# Side-chain replacements in a minibinder against a Pseudovibrio DUF386 protein

The target was a DUF386-containing protein from *Pseudovibrio*, or possibly one domain of it. Its site comprised a partly hydrophobic surface of β-strands, bordered by loops rich in charged residues.

Target sequence: MLSANLDHLEIIPFISTELKQLLKDAKEFLSEDREAGRYDLDGDKVFAMVVDAQTQPIEERRPEFHADYADIQVLLEGTEVLGYGHMPAGAITEDKMADKDVAFTAEIASEKTVLMAPRDFAVFFPGELHRPLVAPDGKGAPVRKAIFKVHRSVLEPS

Starting sequence of the 63-residue minibinder: MRIDDLILYEYGSNIYVYKYNGRYYAVQATRDEEDEIEDLVDEGDDERLLALLERLRRRRRRR

Structure prediction before any mutation:
């Protein structure tokens, strides 16, 4: 897990060349106001989803993880808490991995949180548990966010 | 059929993306609405599925 701000990439200069380029591409993509929807940036290897959503109390959000894609989640408007953890997934409550590259769990062991402000991002690698759209004050509120899906082959050394 | 393409995509626990009239839209569903979406997909009832997705897209703007 890595979190920073798209307007201050200079404070994280010691990341991989591949990840640095993806963050720059994400910043350039979001330099324009984008309608909600899906955008294919590099075939099925890299795509973005721009969404209008509502945050919810943490107990209403399900933890999730992916096998083939990393997430770069960028908050555009509003405030959001992301739950996450460093431990592998425990028992899977719903397995959509074959069709949707996602599985859900009941909990995140030793769960940590990050409070997101506009232009903050978080990177979740394949296998990392995260709980998106958590309301900071326990009351749902509108947010706008961009989620970049990056196939693991783009991030792995050749 | 009234839609250009229907590309259902879950993100997180409850966000779906579909294409209609040349544009992509994203909607958030409740858990009960996810079940309804999945039932309509399994039944192949694209007209009712589109009607549901369009209602979800519009519901917050009407308040």
């Amino acid at each position: 897990m890595l979190s920073a701000n798209l307007d201050h990439l200079e404070i994280i200069p010691f990341i991989s060349t591949e990840l640095k380029q993806l963050l720059k591409d994400a910043k350039e993509f979001l330099s324009e106001d984008r309608e909600a929807g899906r955008y294919d940036l590099d075939g099925d290897k890299v795509f973005a989803m721009v969404v209008d959503a509502q945050t919810q109390p943490i107990e209403e959000r399900r933890p999730e993880f992916h096998a083939d894609y990393a997430d770069i989640q960028v908050l555009l408007e509003g405030t959001e808490v992301l739950g996450y953890g460093h431990m592998p997934a425990g028992a899977i409550t719903e397995d959509k991995m074959a069709d949707k590259d996602v599985a859900f769990t009941a909990e995140i062991a030793s769960e940590k949180t990050v409070l997101m402000a506009p232009r903050d991002f978080a990177v979740f690698f394949p296998g990392e548990l995260h709980r998106p759209l958590v309301a900071p004050d326990g009351k749902g509120a509108p947010v706008r966010k961009a989620i970049f899906k990056v196939h693991r082959s783009v991030l792995e050394p050749s | 059929m009234r839609i250009d393409d229907l590309i259902l995509y879950e993100y997180g626990s409850n966000i779906y993306v579909y294409k209609y009239n040349g544009r992509y839209y994203a909607v958030q569903a409740t858990r009960d609405e996810e079940d309804e979406i999945e039932d309509l997909v399994d039944e192949g009832d694209d007209e009712r599925l589109l009607a549901l997705l369009e209602r979800l897209r519009r519901r917050r703007r009407r308040r």

All structures and outcomes described here were computed rather than measured, and real binding may differ.

The starting binder laid three strands against the target, covering its F47, M49, V51 and I147, while charged binder residues paired with target E35, R62, K96 and K100. Each design was made from, and compared with, the best sequence so far, termed the parent sequence. All replacements were in the binder.

## Design 1: Y11K/I15V/A26W

Binder Y11 lay against target M49 and I147 and hydrogen-bonded to Q73, while I15 and A26, in the next two strands, both touched target V51. With Y11K/I15V/A26W, predicted binding deteriorated sharply. No reliable binding arrangement emerged, so the loss could not be traced to any one replacement.

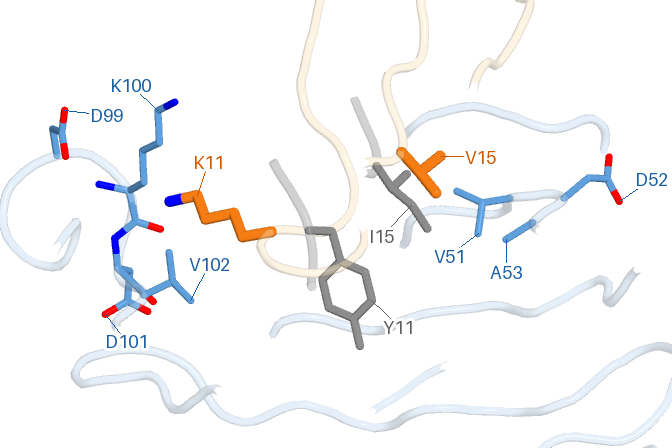
Y11K and I15V near target V51, A53 and K100, with old side chains in gray, new ones in orange and target residues in blue. Here and below, any dashes link polar atoms that lie close in one sampled model; the discussion ignores those that don't recur across predictions.

## Design 2: I15Y/A26M/R31K

This design enlarged I15 and A26, both facing target V51, and altered R31, a helix residue without a stable partner. The replacements were predicted to destabilize the complex. The binder could not be placed with confidence, possibly because of crowding over V51.

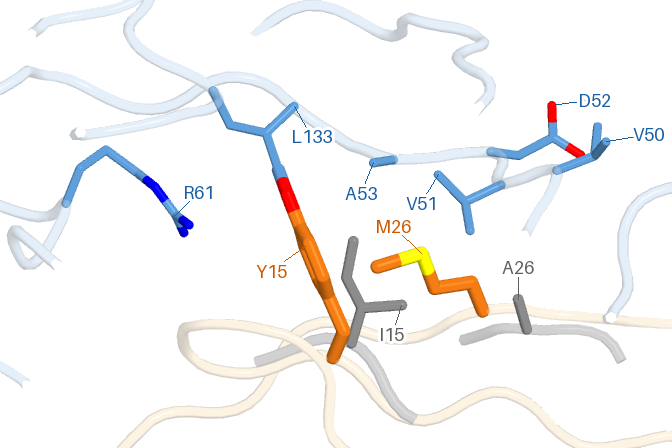
A26M and I15Y near target V51, A53 and L133.

## Design 3: V17T/Y24W

V17 in the binder's second strand touched target M49, and Y24 in the third lay over target G37 and R38. Predicted affinity improved with V17T/Y24W, which became the parent sequence. T17 kept the M49 contact and also reached R38, while W24 covered the same residues as the tyrosine. The broader indole may have suited the flat surface at glycine, and threonine the polar surroundings of arginine, although their effects were not separated.

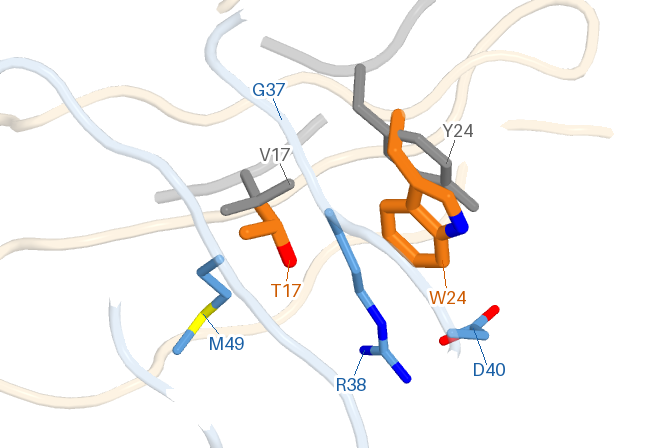
Y24W and V17T with target G37, R38, D40 and M49.

## Design 4: Q28N/L56V

Q28 in the third strand touched target A53 and hydrogen-bonded to the backbone of Q54, whereas L56 in the second helix had no lasting contact. Compared with the parent sequence, the binder carrying Q28N/L56V showed essentially no change in predicted affinity and was not kept. The shorter amide of N28 preserved both interactions. Binder R31 and E34 gained contacts with target R62, without evident benefit.

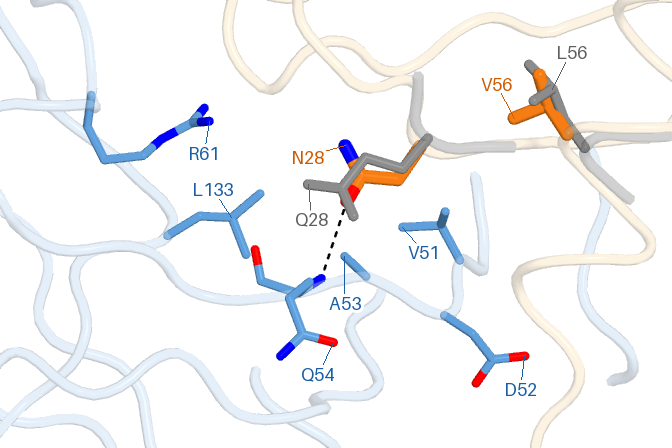
Q28N and L56V, shown with target A53, Q54 and R61.

## Design 5: S13G/A26V/Q28K

In the parent sequence, loop residue S13 hydrogen-bonded to target E64 through both backbone and side chain. A26 touched target G37 and V51, and Q28 met target A53 and Q54. S13G/A26V/Q28K greatly weakened predicted binding. No dependable arrangement was found, though loss of the serine hydroxyl and added bulk at position 26 were plausible causes.

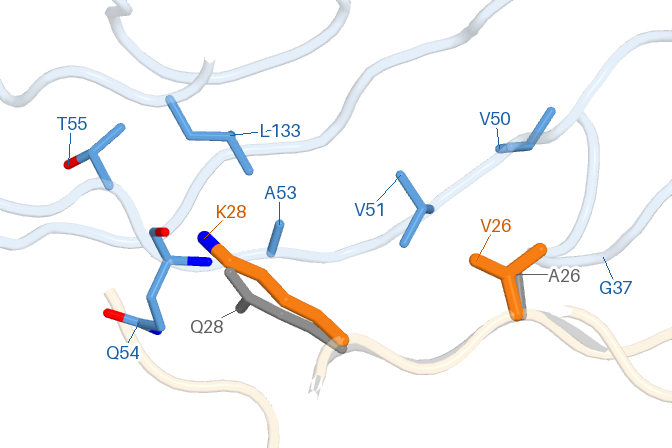
Q28K and A26V, laid onto the parent's pose, near target G37, V51, A53 and Q54.

## Design 6: G12I/T17L

G12 in the first strand only grazed target E64, V102 and F104, while T17 rested on target R38 and M49. G12I/T17L destabilized the modelled complex. I12 reached target K145 and I147, but the binder shifted, L17 retained only M49, and A26 left target G37. The new packing apparently did not repay these losses.

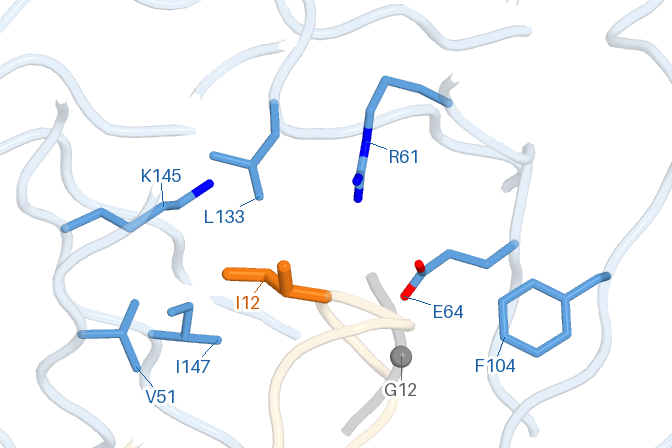
G12I with target E64, F104, K145 and I147.

## Design 7: Q28N/D32A

Q28, beside target A53 and Q54, was again shortened, now with a replacement of D32, a first-helix residue lacking a steady partner. Predicted affinity diminished. N28 kept its interactions and binder E10 gained a contact with target K100, so the contacts did not explain the decline. Comparison with design 4 pointed tentatively to D32A.

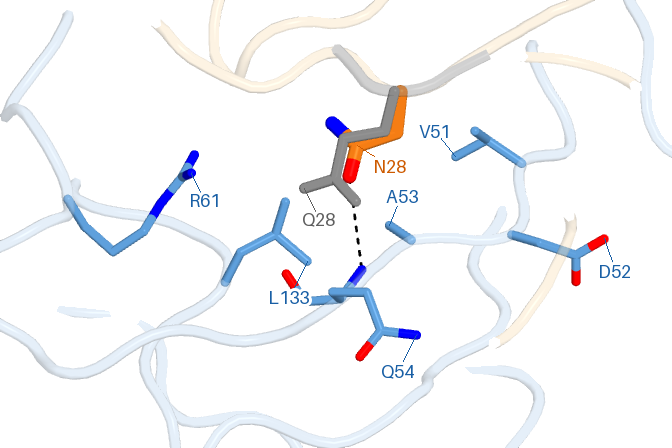
Q28N with target D52, A53 and Q54.

## Design 8: G12R/S13F/W24D

Binder G12 and S13 both lay by target E64, and W24 covered target G37 and R38. Relative to the parent sequence, G12R/S13F/W24D showed a large loss of predicted affinity. The binder's position was uncertain, but it had probably suffered from losing the indole while gaining two bulky residues near the turn.

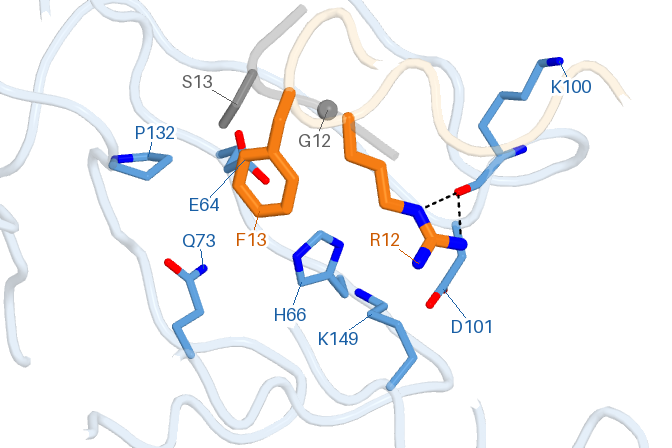
G12R and S13F near target E64, H66 and P132.

## Design 9: S13F/W24D/R63M

The same replacements of S13, the partner of target E64, and W24, over target G37 and R38, were combined with one at the uninvolved terminal R63. Predicted binding deteriorated markedly. F13 kept the backbone bond to E64 and met target P132, L133 and I147, and M63 reached target P142. D24, however, scarcely engaged the target, suggesting that packing elsewhere could not substitute for the aromatic ring.

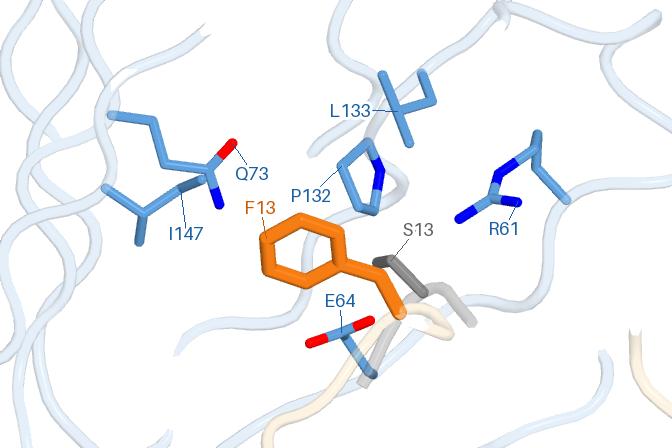
S13F with target E64, P132, L133 and I147.

## Design 10: S13N/I15F

Binder S13 bonded to target E64, and I15 sat on target V51. S13N/I15F was predicted to destabilize the complex. N13 nevertheless hydrogen-bonded to target R61 and E64, and F15 spread across target V51, A53, L133 and I147. These more extensive contacts offered no explanation for the loss.

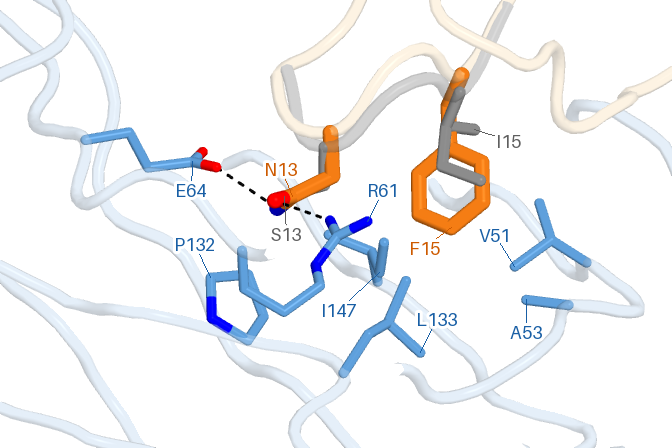
S13N and I15F with target V51, R61, E64 and L133.

## Design 11: S13D/T17I/A26R

Here the affected contacts were those of S13 with target E64, T17 with target R38 and M49, and A26 with target G37 and V51. Predicted affinity fell steeply, and no trustworthy placement resulted. Aspartate may have been repelled by E64, and arginine may have been too large for the alanine's space.

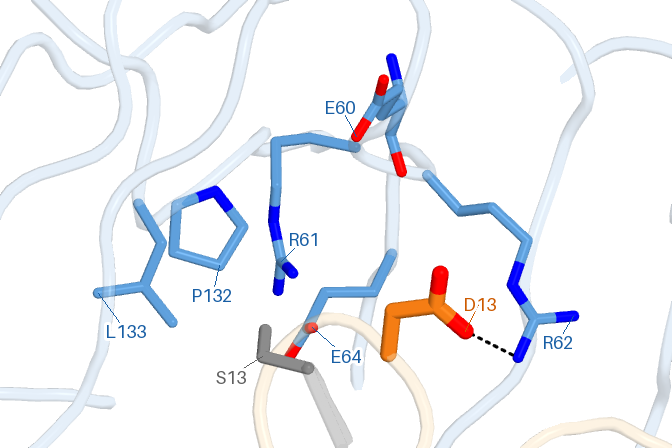
S13D near target R61, R62 and E64.

## Design 12: I15W/W24S

I15 faced target V51, and W24 lay across target G37 and R38. Against the parent sequence, I15W/W24S showed a severe loss of computed affinity. The complex was poorly defined, and a tryptophan at position 15 apparently could not stand in for the one removed at 24.

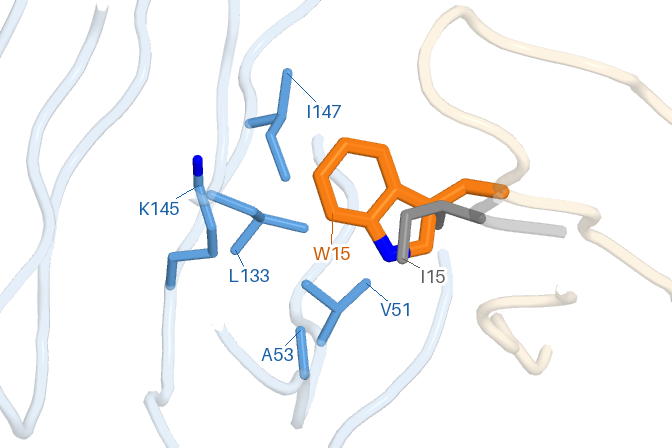
I15W near target V51, L133 and I147.

## Design 13: R23L/A26S/R60F

Binder R23 formed a salt bridge with target E35, A26 touched target G37 and V51, and R60 in the tail brushed target D52 and Q54. Predicted binding deteriorated with R23L/A26S/R60F. The binder moved, with S26 bonding to the backbone of target D52 and F60 lying along D52 to Q54. Loss of the salt bridge, and of T17's contact with target M49, may have outweighed these gains.

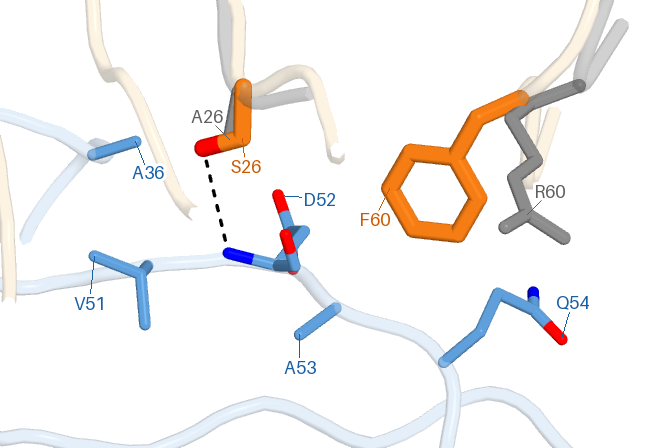
A26S and R60F near target D52, A53 and Q54, with the old binder laid onto the new pose.

## Design 14: Y9D/Y11Q/Q28N

In the parent's first strand, Y9 leaned on target R38, while Y11 hydrogen-bonded to R38 and touched target F47 and M49. Q28 adjoined target A53 and Q54. Y9D/Y11Q/Q28N stabilized the modelled complex and became the parent sequence.

D9 formed a salt bridge with R38, Q11 still reached F47 and M49, and N28 preserved the glutamine's contacts. The binder shifted, T17 gained a hydrogen bond to R38, and A26 left target V51. Better polar pairing around R38 was the likeliest explanation, since earlier designs containing Q28N had brought no gain.

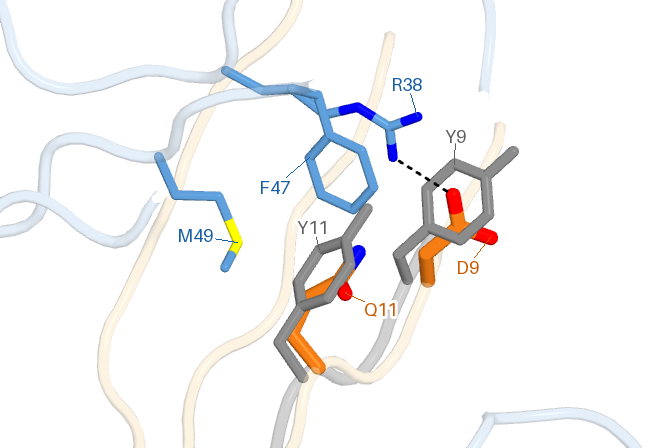
Y11Q and Y9D with target R38, F47 and M49.

## Design 15: T17V/A26V

T17 now hydrogen-bonded to target R38 and touched M49, and A26 rested on target G37. Predicted affinity diminished greatly with T17V/A26V, and the binder had no reliable position. Valine could not supply threonine's hydrogen bond, but the starting binder had accommodated V17, so crowding at position 26 probably contributed.

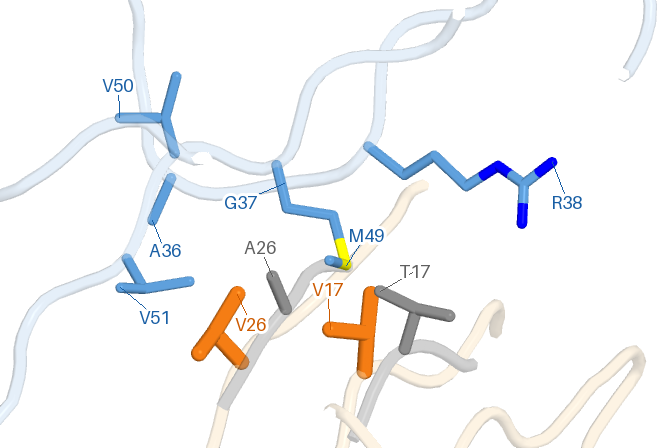
A26V and T17V near target G37, R38, M49 and V51.

## Design 16: R2N/E10D/E43A

E10 in the first strand lay against target K96 and formed a salt bridge with it, whereas binder R2 and E43 had no persistent contacts. Compared with the parent sequence, R2N/E10D/E43A showed a loss of predicted affinity. D10 kept the salt bridge but packed against target K100 instead. The shorter acid may have fitted less well, although the other replacements could have mattered.

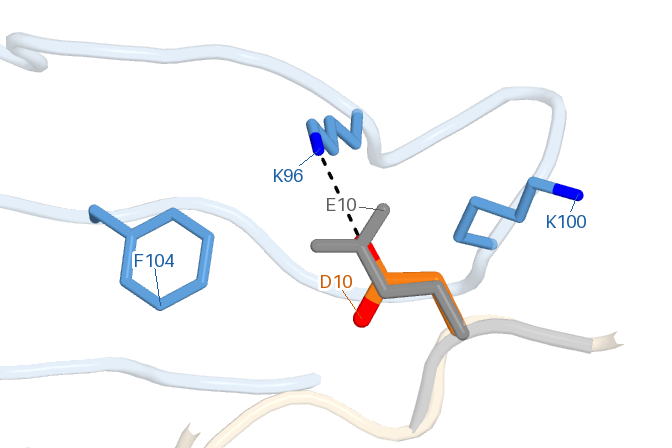
E10D with target K96, K100 and F104.

## Design 17: N14G/D42E

N14, in the loop between the first two strands, hydrogen-bonded to target R61, while D42 in the first helix had no regular partner. Predicted binding improved with N14G/D42E, and both replacements were kept. Neither new residue made a steady contact, so the contacts did not explain the gain. Glycine may have eased the turn, since it permits backbone angles unfavorable to most residues.

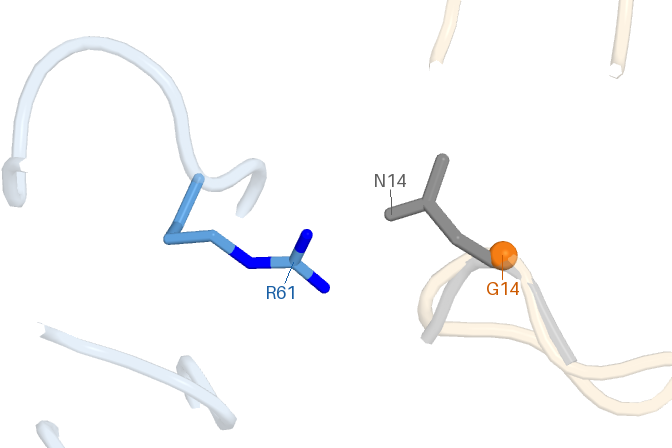
N14G with target R61.

## The combined replacements: Y9D/Y11Q/N14G/V17T/Y24W/Q28N/D42E

Design 17, which inherited the replacements of designs 3 and 14, was the best overall. Its interface was modelled with confidence, and its predicted binding far exceeded that of the starting binder.

Final sequence: MRIDDLILDEQGSGIYTYKYNGRWYAVNATRDEEDEIEDLVEEGDDERLLALLERLRRRRRRR

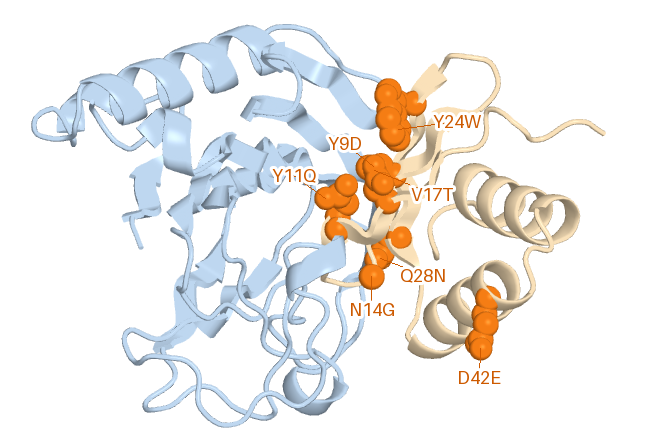
The final complex, with the target in pale blue, the binder in pale orange and side chains differing from the start as orange spheres.

## What the predictions favored

The predictions favored a binder that surrounded target R38 with an acid at position 9, a threonine hydroxyl at 17 and a tryptophan at 24. Nearby, binder Q11 covered target F47 and M49, and a small alanine at 26 fitted against target G37. Either amide at 28 reached target A53 and the Q54 backbone. In the loop, serine at 13 bonded to target R61 and E64, followed by glycine at 14. At the edges, binder E10 and E38 paired with target K96, and binder R23 with target E35.

The predictions disfavored designs that enlarged A26, put a small polar residue at 24, exchanged T17 for a purely hydrophobic residue, or replaced S13 or I15. Additional hydrophobic contacts were no guarantee of better predicted binding. Because every design carried several replacements, these preferences remained inferences from combinations.